Variants of a minibinder against a Parcubacteria 2-hydroxyacid dehydrogenase

The target is the D-isomer specific 2-hydroxyacid dehydrogenase NAD-binding protein from the Parcubacteria group.

Target sequence: MKTIALFQISGWEADYLKKKLETARLSVDVFGEGVDKASVSDYGRYDALSVFVGPQVSKEIIDKFSNLKLITARSTGFDHVDVVYARSKNIALGYVPNYGENTVAEFAMGLILTLTRKLYLGIDRIKEGEGFSFEGLEGFDLKEKTLGVVGAGRIGRHVIKMAKGFDMRVIAYDRNPKPEIAQELGFEYVSYDDLLKQSDIITFHVFYAPETHHIFNKSSLDKVKKGALIINTARGPVIETEALVLGLKKGIIGGAGLDVLEEEGVLKDEQGYWMRGANDDAKGVNMKTLLENHILFKMPNVVVTPHNAFNTREAKTRILDTDIANIASFFEKGAVQYPIP

Starting binder sequence: LKKEDIDQDKAFRELKAYARSQGLTSSDKVLRKFVEVFVDLFFFLFADDPNLTMQDFQNFLDFAQDIFVRIRREEIRNNPGGGATRLDYLADQ

Here is the predicted structure of the unmutated complex.
């Protein structure tokens, strides 16, 4: 019987993986810790390991598992795995290429509605006991408004479908336009500059890369339709934080819905940064950007969520099902279903 | 009001005292850098205001105090060892 070590997993997710893998006649040990810190009594008993992001699956770690045949990453990213070394040892490699396309798109639509109808202000008014009044809460309809979708990949296409369901006009910018998709879904590809000029609401669904770094920046402010809403569920550095703050302060940008921020890693442990001085400005932490994030938190036309767009039971279950498929396929057929490229 | 009119050492001492009053300890090096960047940001954001006053700076400094309050509240909510168990936090239904 083949034996699997699961790292960085606990609770219902661990129970789910263990049960499914045992049903596939695999023996499973669960470790809450990363592979670098877990107390493993016998590395040599494991035929496969399954990891999440963070702890390095280095040459030194791989060498401890003397009988290892498979490494799976429960993530889209695999920078933490020494892929070259693992391949040199004839170790198979699996990952999770996609899991949350509708999930993130639904969240982006949620941010849009929250902003256009000022839902957060109305909810807070009632919770704070400030009166049963709609004064100052006037919003606008989505019907016939223009949504600019920056990036018409898998997530962006889900957003387009949903926006068409609200009777919106949809335009998109994509570096690699696919006219058949535009015809099928009922949207128009435009240039980035035309998208900025025409959109009542702009939403970002691009991969983060050098060419998308700060694709929305200070020069964008001269081009946007006055009062446009900005939505970001992609990556923080897609939007230049200072441009966003300046645009909001000047009333050029009417509001923002942000699930991601530049320097959000520091926001997850601000006490470590601000109070204990860990790694001051070393490693490229931009203190100005961090302070600008706090300005965004105070703005009444800005909603920020803590990188939560992925976070549904269904999306997590799809990640786990993909990991199971990789492990089960490898031991049944000799190949993972989704090999690391 | 000009940047050189701001006594940054005084601002540092005030913010340090405020952080301490909230039960937070601070790195002097990080907090002095915070003050420097904070002052630069204030004048960047209000560059177009010809009537900028010391009271405007003081009001902006109150925002820095709110950052420390937010950090303390997060620490209290996370009571069992800080943000190290953030996934467990979200998984608790």
């Amino acid at each position: 019987m083949k034996t699997i070590a699961l790292f960085q997993i606990s609770g219902w997710e661990a129970d789910y993986l263990k049960k499914k893998l045992e049903t596939a006649r695999l023996s499973v040990d669960v470790f809450g810790e990363g592979v670098d810190k877990a107390s493993v009594s016998d590395y040599g008993r494991y035929d496969a390991l399954s990891v999440f992001v963070g702890p390095q699956v280095s040459k030194e770690i791989i060498d401890k598992f003397s009988n290892l045949k498979l490494i799976t990453a429960r993530s889209t990213g695999f920078d933490h795995v020494d892929v070259v070394y693992a391949r040199s040892k004839n170790i198979a490699l699996g990952y999770v290429p996609n899991y949350g396309e509708n999930t993130v798109a639904e969240f982006a639509m949620g941010l849009i509605l929250t902003l256009t109808r000022k839902l957060y202000l109305g909810i807070d008014r009632i919770k704070e006991g400030e009166g049963f009044s709609f004064e100052g809460l006037e919003g606008f309809d989505l019907k016939e408004k223009t949504l600019g979708v920056v990036g018409a990949g898998r997530i962006g296409r889900h957003v387009i479908k949903m926006a068409k369901g609200f009777d919106m006009r949809v335009i998109a910018y994509d570096r690699n336009p696919k006219p058949e998709i535009a015809q099928e879904l009922g949207f128009e590809y435009v240039s980035y500059d035309d998208l900025l000029k025409q959109s009542d609401i702009i939403t970002f669904h691009v991969f983060y890369a050098p060419e998308t770094h700060h694709i929305f920046n200070k020069s964008s402010l001269d081009k946007v339709k006055k009062g446009a809403l900005i939505i970001n569920t992609a990556r923080g550095p897609v939007i230049e934080t200072e441009a966003l703050v300046l645009g909001l302060k000047k009333g050029i940008i009417g509001g923002a819905g942000l699930d991601v921020l530049e320097e959000e890693g520091v926001l997850k442990d601000e006490q470590g940064y601000w109070m204990r001085g860990a790694n001051d400005d070393a490693k490229g932490v931009n203190m100005k950007t961090l302070l600008e994030n706090h300005i965004l938190f105070k703005m009444p036309n800005v909603v920020v969520t803590p990188h939560n767009a992925f976070n549904t039971r269904e999306a997590k279950t799809r990640i786990l099902d993909t990991d199971i498929a990789n492990i089960a396929s490898f031991f049944e057929k000799g190949a993972v279903q989704y090999p690391i490229p | 009001l000009k940047k050189e009119d701001i006594d940054q050492d005084k601002a540092f001492r005030e913010l340090k005292a405020y952080a301490r009053s909230q039960g937070l300890t601070s790195s002097d090096k990080v907090l002095r850098k915070f003050v420097e960047v904070f002052v630069d940001l204030f004048f960047f954001l209000f560059a177009d205001d010809p009537n900028l006053t010391m009271q405007d700076f003081q009001n902006f400094l109150d925002f820095a105090q709110d950052i420390f309050v937010r950090i303390r509240r997060e620490e209290i909510r996370n009571n069992p060892g800080g943000g190290a168990t953030r996934l467990d936090y979200l998984a608790d239904q």

All structures and binding effects described here are computed predictions, not measurements.

The first variant, p.Lys33Arg/p.Leu45Lys, alters binder helix 2, where Lys33 rests on target Met287 and Leu45 meets target Lys249 through packing and a backbone hydrogen bond. Predicted affinity falls sharply. No reliable bound arrangement emerges. Placing a lysine beside the positive Lys249 may be unfavorable, although the two swaps cannot be judged separately.

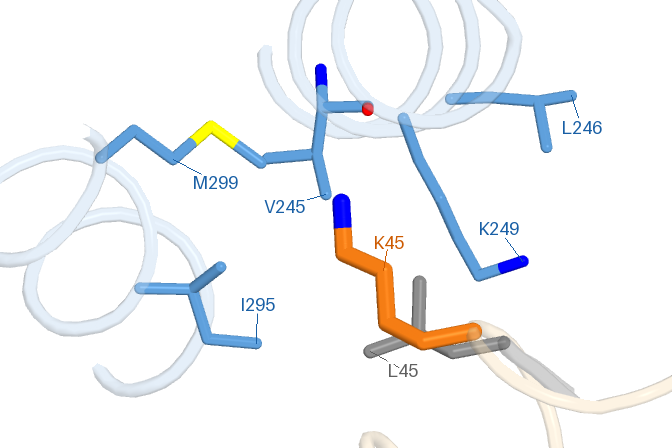
Binder swap p.Leu45Lys is overlaid on the earlier pose near target Val245, Leu246 and Lys249, with the old side chain gray, the new one orange and target residues blue. Throughout, dashed lines are the polar contacts of just the one model drawn; the discussion ignores those that don't recur across predictions.

Also made from the starting design, p.Leu41Arg/p.Phe44Tyr changes two helix 2 residues: Leu41, which contacts target Leu291, Glu292 and Ile295, and Phe44, which lies against target Glu242. The pair is predicted to impair binding. The binder's placement becomes uncertain, possibly because a charged arginine suits the nonpolar Leu291 and Ile295 poorly.

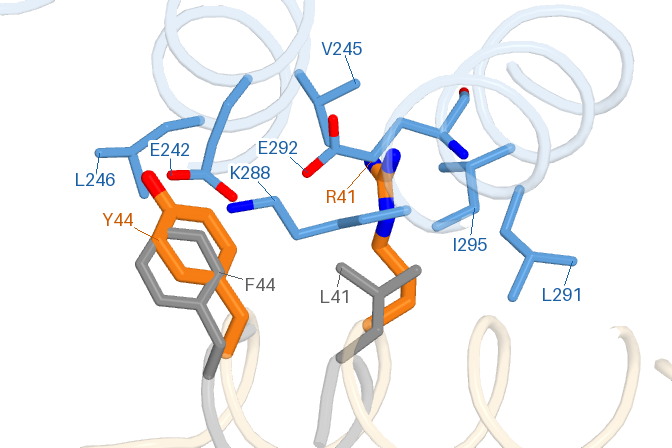
Swaps p.Leu41Arg/p.Phe44Tyr are overlaid on the earlier pose beside target Glu242, Leu291, Glu292 and Ile295.

Variant p.Val30Trp/p.Ile67Ser enlarges a helix 2 residue that sits against target Trp274 and Gly277 and shortens a helix 3 residue that touches target His294. Predicted affinity falls far below that of the starting design. The bound position is too uncertain to assign new contacts. The bulky tryptophan may crowd the target surface, or the small, polar serine may give up useful packing, but their effects cannot be separated.

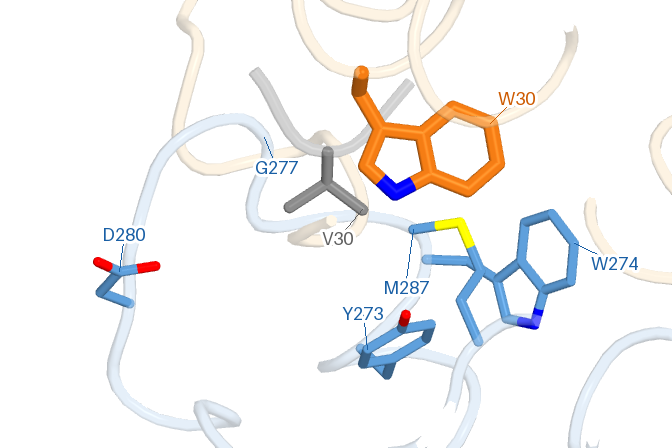
Swap p.Val30Trp is shown with target Trp274, Gly277 and Met287.

On its own, p.Phe44Ile replaces the ring against target Glu242 with a smaller, branched side chain. Predicted affinity rises, and this variant becomes the current lead. Ile44 reaches target Leu246 as well as Glu242, and the binder repositions. Its Phe34, Leu45 and Ile71 gain target Met287, Leu246 and Leu290, respectively, while its Val30 and Phe34 leave target Trp274 and its Phe63 leaves target His294. The compact side chain may let helix 2 settle better against Leu246.

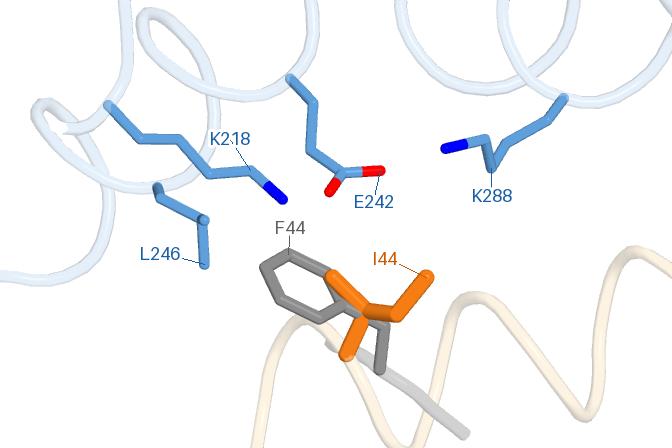
Swap p.Phe44Ile is shown with target Glu242 and Leu246.

In binder helix 4, p.Arg86Tyr replaces an arginine that forms a salt bridge with target Glu263 and leans on target Trp274. The swap is predicted to impair binding severely. The variant cannot be placed with confidence, and a rigid ring may fit badly where a flexible chain lay.

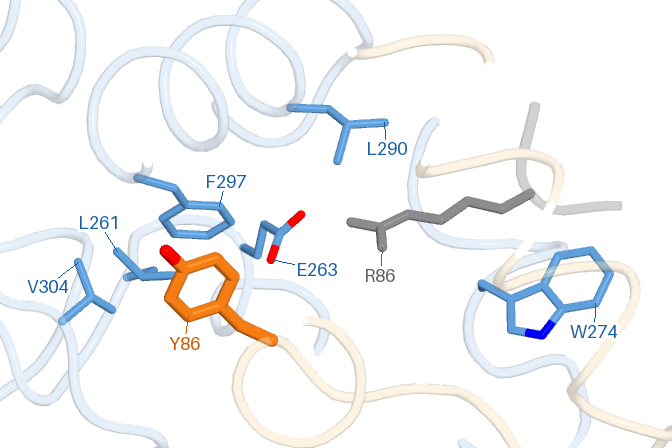
Swap p.Arg86Tyr is overlaid on the earlier pose near target Glu263, Trp274 and Leu290.

Variant p.Phe46Asn/p.Arg70Asp changes Phe46 in helix 2, which touches target Lys249, and Arg70 in helix 3, which touches target His294 and sits near the like charge of target Lys298. It is predicted to improve binding, and both swaps join the current lead. Asn46 hydrogen bonds to Lys249, Asp70 forms a salt bridge with Lys298, and binder Phe38 gains contact with target Leu291. Giving both lysines complementary partners probably explains the gain, though neither swap is isolated.

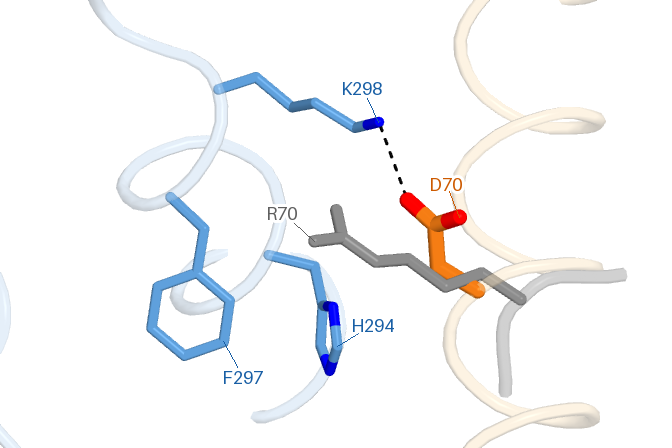
Swap p.Arg70Asp is shown with target His294, Phe297 and Lys298.

The swap p.Leu87Ser shortens a helix 4 residue that only grazes target Met287 and Leu290. Predicted affinity falls steeply. Ser87 makes no lasting target contact, and the binder moves, losing the contacts of its Phe34 with target Met287, Ile71 with target Leu290 and Arg86 with target Glu263. New contacts with target Trp274, Met275 and Lys298 evidently do not compensate. Leu87 may support the binder's own packing.

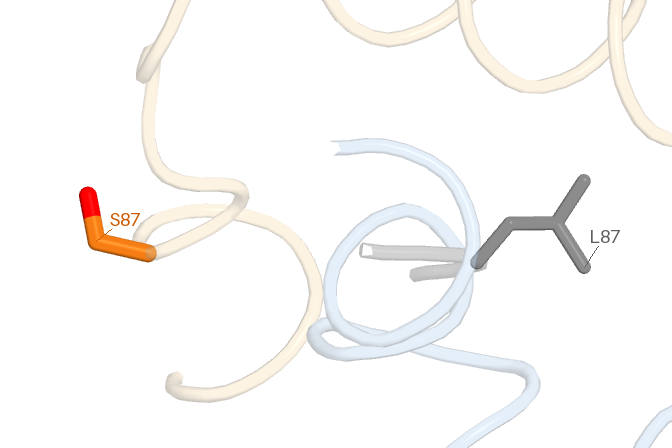
Swap p.Leu87Ser is shown with the earlier binder overlaid on the new pose.

In p.Ile67Leu/p.Tyr89Ala, the original helix 3 isoleucine contacts target His294 and Ile295, and the helix 4 tyrosine contacts target Val266 and Arg276. A large fall in predicted affinity follows. Leu67 retains only His294, Ala89 has no persistent partner, and the displaced binder loses the contact of its Ile71 with target Leu290 and its salt bridge to target Glu263. Altered branching, loss of the ring or both could be responsible.

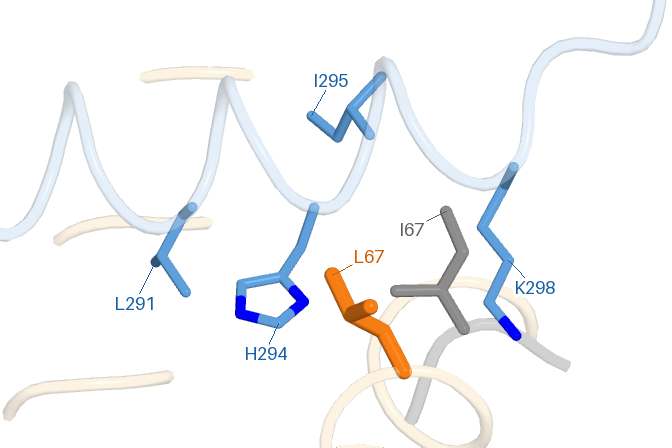
Swap p.Ile67Leu is shown with target Leu291, His294, Ile295 and Lys298.

Variant p.Glu74Ile/p.Arg86Tyr changes Glu74 in helix 3, which brushes target His294, and Arg86, which now contacts target Glu263, Trp274 and Leu290. Predicted affinity falls. Ile74 remains peripheral, while Tyr86 lies on target Val285 and Leu290, and binder Leu90 also reaches Val285. Tyrosine's loss of Trp274 and Glu263 may matter, but an effect of Ile74 cannot be excluded.

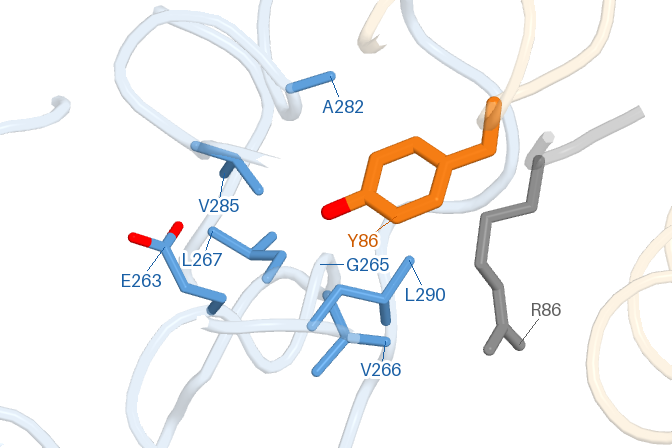
Swap p.Arg86Tyr is shown with target Glu263, Val285 and Leu290.

With p.Leu45Phe/p.Glu74Arg, a ring replaces the leucine lying against target Val245, Leu246 and Lys249, and the charge near target His294 is reversed. The combination is predicted to impair binding greatly. Phe45 keeps those partners and adds target Ile295, while Arg74 stays marginal. However, the binder shifts, and its Phe34 and Ile71 lose target Met287 and Leu290 as the salt bridge to target Glu263 breaks. Extra bulk may gain a local contact at the expense of the overall fit.

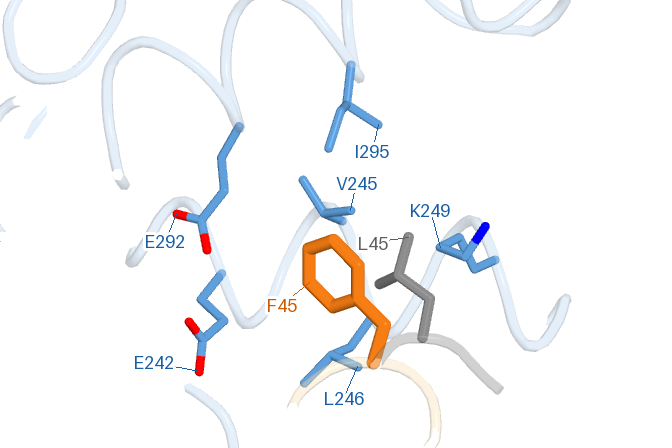
Swap p.Leu45Phe is shown with target Val245, Leu246, Lys249 and Ile295.

Variant p.Phe63Leu/p.Arg86Glu trims a helix 3 residue resting on target Ile295 and Lys298 and reverses the charge paired with target Glu263. Predicted affinity is essentially unchanged, and the current lead stays. Leu63 keeps only Lys298, and Glu86 touches target Val266 while sitting near the like charge of Glu263. This tolerance suggests that the salt bridge is dispensable, so its loss is unlikely to explain the earlier declines.

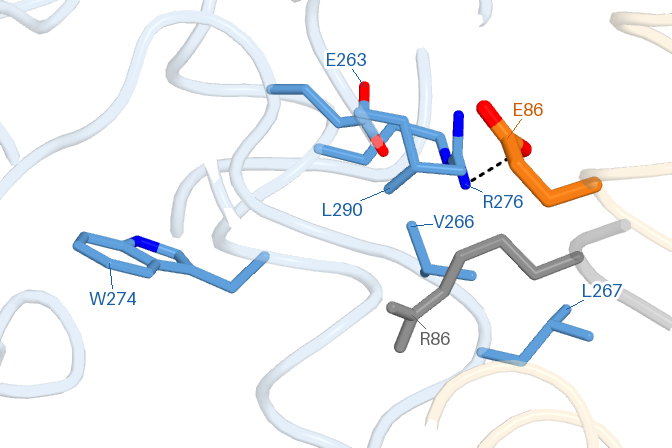
Swap p.Arg86Glu is shown with target Glu263, Val266 and Trp274.

In a binder loop, p.Asp48Ser removes the carboxylate that forms a salt bridge with target Lys250. Predicted affinity falls markedly. Ser48 scarcely reaches the lysine, and no other contact changes, which suggests that this charge pair contributes substantially.

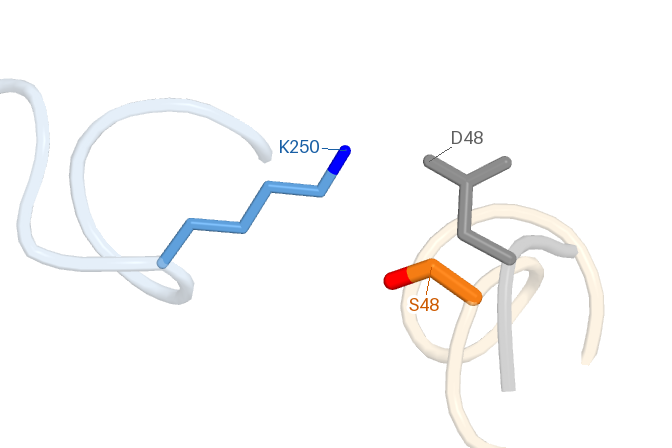
Swap p.Asp48Ser is shown with target Lys250.

Variant p.Phe38Ser/p.Ala64Met removes a helix 2 ring that contacts target Leu291 and lengthens a helix 3 residue with no stable target contact. Predicted affinity rises, making this the current lead. Ser38 only skims Leu291, but Met64 covers both it and target Ile295. Binder Ile67, Asn78 and Arg86 gain target Lys298, Asp269 and Val266, respectively, and the salt bridge to target Glu263 disappears. The flexible methionine may use space vacated by the ring, so the swaps could depend on each other.

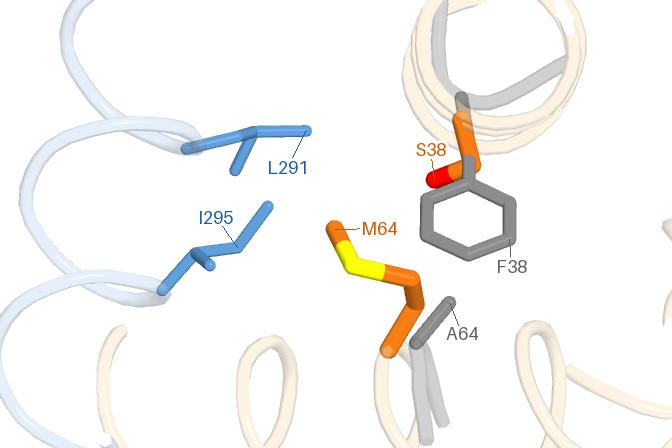
Swaps p.Phe38Ser/p.Ala64Met are shown with target Leu291 and Ile295.

The loop swap p.Asn78Arg puts a positive charge on a residue that lies against target Asp269. Predicted affinity holds about level, and the swap is not retained. Arg78 keeps that contact and hydrogen bonds to the backbone of target Lys268, while binder Arg86 also reaches Asp269. The cost of ordering a long side chain on a loop may offset these additions.

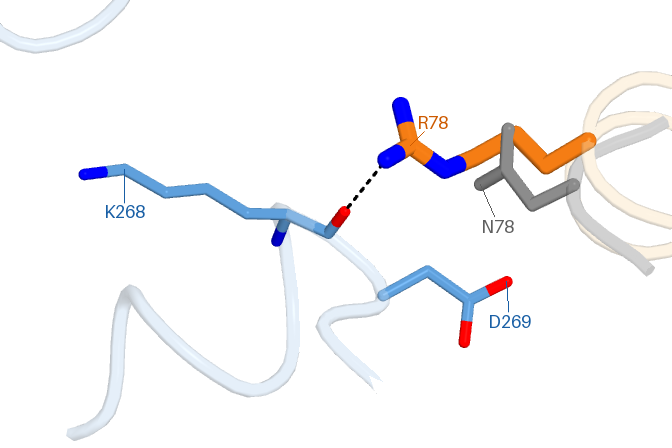
Swap p.Asn78Arg is shown with target Lys268 and Asp269.

In helix 2, p.Leu41Ala/p.Asn46Asp changes the leucine now contacting target Lys288, Leu291 and Glu292 and the asparagine bonded to target Lys249. This is predicted to impair binding heavily. No dependable bound structure results. Since aspartate could in principle pair with the lysine, lost leucine packing is the likelier cause, though it is not tested alone.

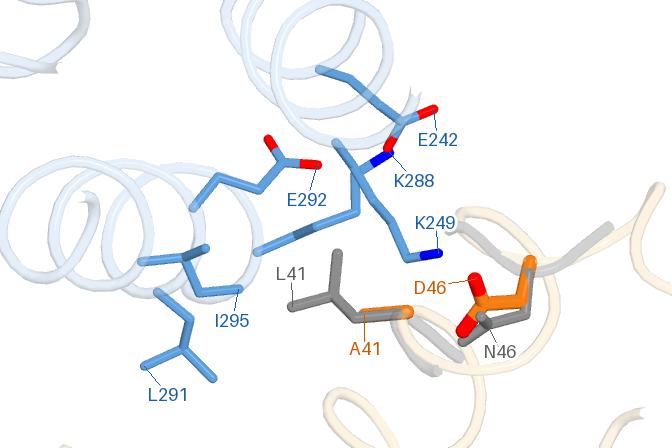
Swaps p.Leu41Ala/p.Asn46Asp are overlaid on the earlier pose near target Lys249, Lys288, Leu291 and Glu292.

Variant p.Ala84Glu/p.Arg86Leu alters a loop alanine at the edge of target Trp274, along with Arg86, which contacts target Val266, Trp274 and Leu290 and hydrogen bonds to the Val266 backbone. Little changes in predicted affinity, so the current lead stands. Glu84 meets Trp274 through packing and a backbone hydrogen bond, and Leu86 keeps Trp274 and Leu290. Binder Tyr89 picks up Val266, while binder Asn78 and Leu90 lose target Asp269 and Val285. The gains and losses appear to cancel.

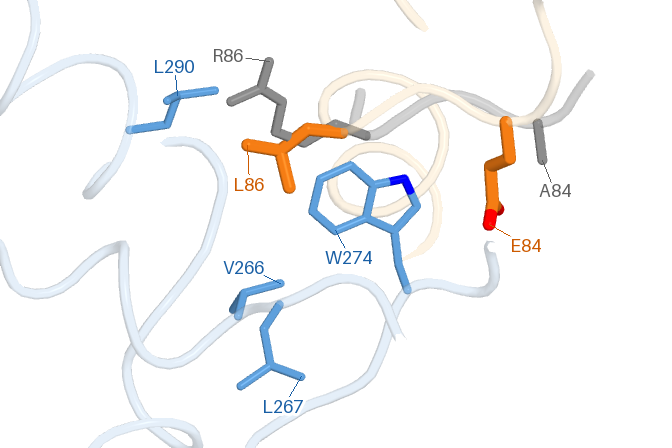
Swaps p.Ala84Glu/p.Arg86Leu are shown with target Val266, Trp274 and Leu290.

Variant p.Ile71Thr/p.Leu87Ile changes Ile71 in helix 3, which rests on target Leu290 and His294, and Leu87, which lightly touches target Met287 and Leu290. Predicted affinity falls far below that of the current lead. Thr71 contacts target Glu270, Trp274 and His294, with a hydrogen bond to Trp274, and Ile87 has no consistent partner. The binder's Val30 moves onto target Trp274 and Gly277, while its Phe34, Leu41 and Asn78 lose target Met287, Leu291 and Asp269. Either added polarity at position 71 or altered shape at position 87 may unsettle the fit.

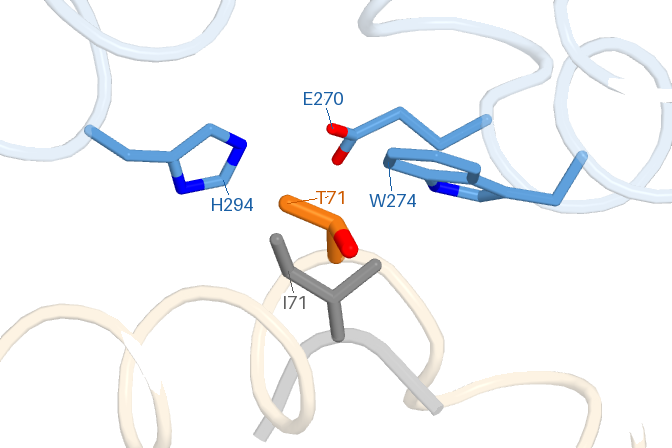
Swap p.Ile71Thr is shown near target Glu270, Trp274 and His294, with the earlier binder overlaid on the new pose.

The best design overall is p.Phe38Ser/p.Phe44Ile/p.Phe46Asn/p.Ala64Met/p.Arg70Asp, whose predicted affinity is far above that of the starting design.

Final binder sequence: LKKEDIDQDKAFRELKAYARSQGLTSSDKVLRKFVEVSVDLFFILNADDPNLTMQDFQNFLDFMQDIFVDIRREEIRNNPGGGATRLDYLADQ

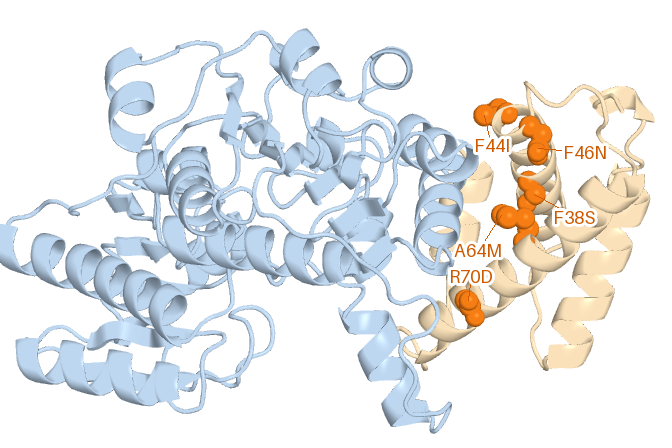
The whole final complex is shown with the target pale blue, the binder pale orange and side chains that differ from the start as orange spheres.

The predictions favor a binder that covers target Met287, Leu290, Leu291 and Ile295 with nonpolar side chains. Binder Phe34, Val37 and Leu41 provide these from helix 2, Phe63, Met64, Ile67 and Ile71 from helix 3, and Leu90 from helix 4, with Met64 favored alongside a small residue at position 38. Against target Glu242, Val245 and Leu246, the aliphatic Ile44 and Leu45 of the binder fare better than the variants carrying rings there. Around this core, three target lysines are best met by acidic or neutral polar partners: binder Asn46 for Lys249, Asp48 for Lys250 and Asp70 for Lys298.

The predictions disfavor removing the charge of binder Asp48 or replacing binder Leu87, despite its slight contact with the target. Paired swaps also caution against positive charge at binder positions 41 and 45, enlarging Val30, shortening Leu41, and altering Ile67, Ile71 or Tyr89. Binder position 86 accepts glutamate or leucine in the combinations tried, but both tyrosine variants lower predicted affinity. Added local contacts offer no predicted benefit when they come with a shift that pulls the binder off the nonpolar core.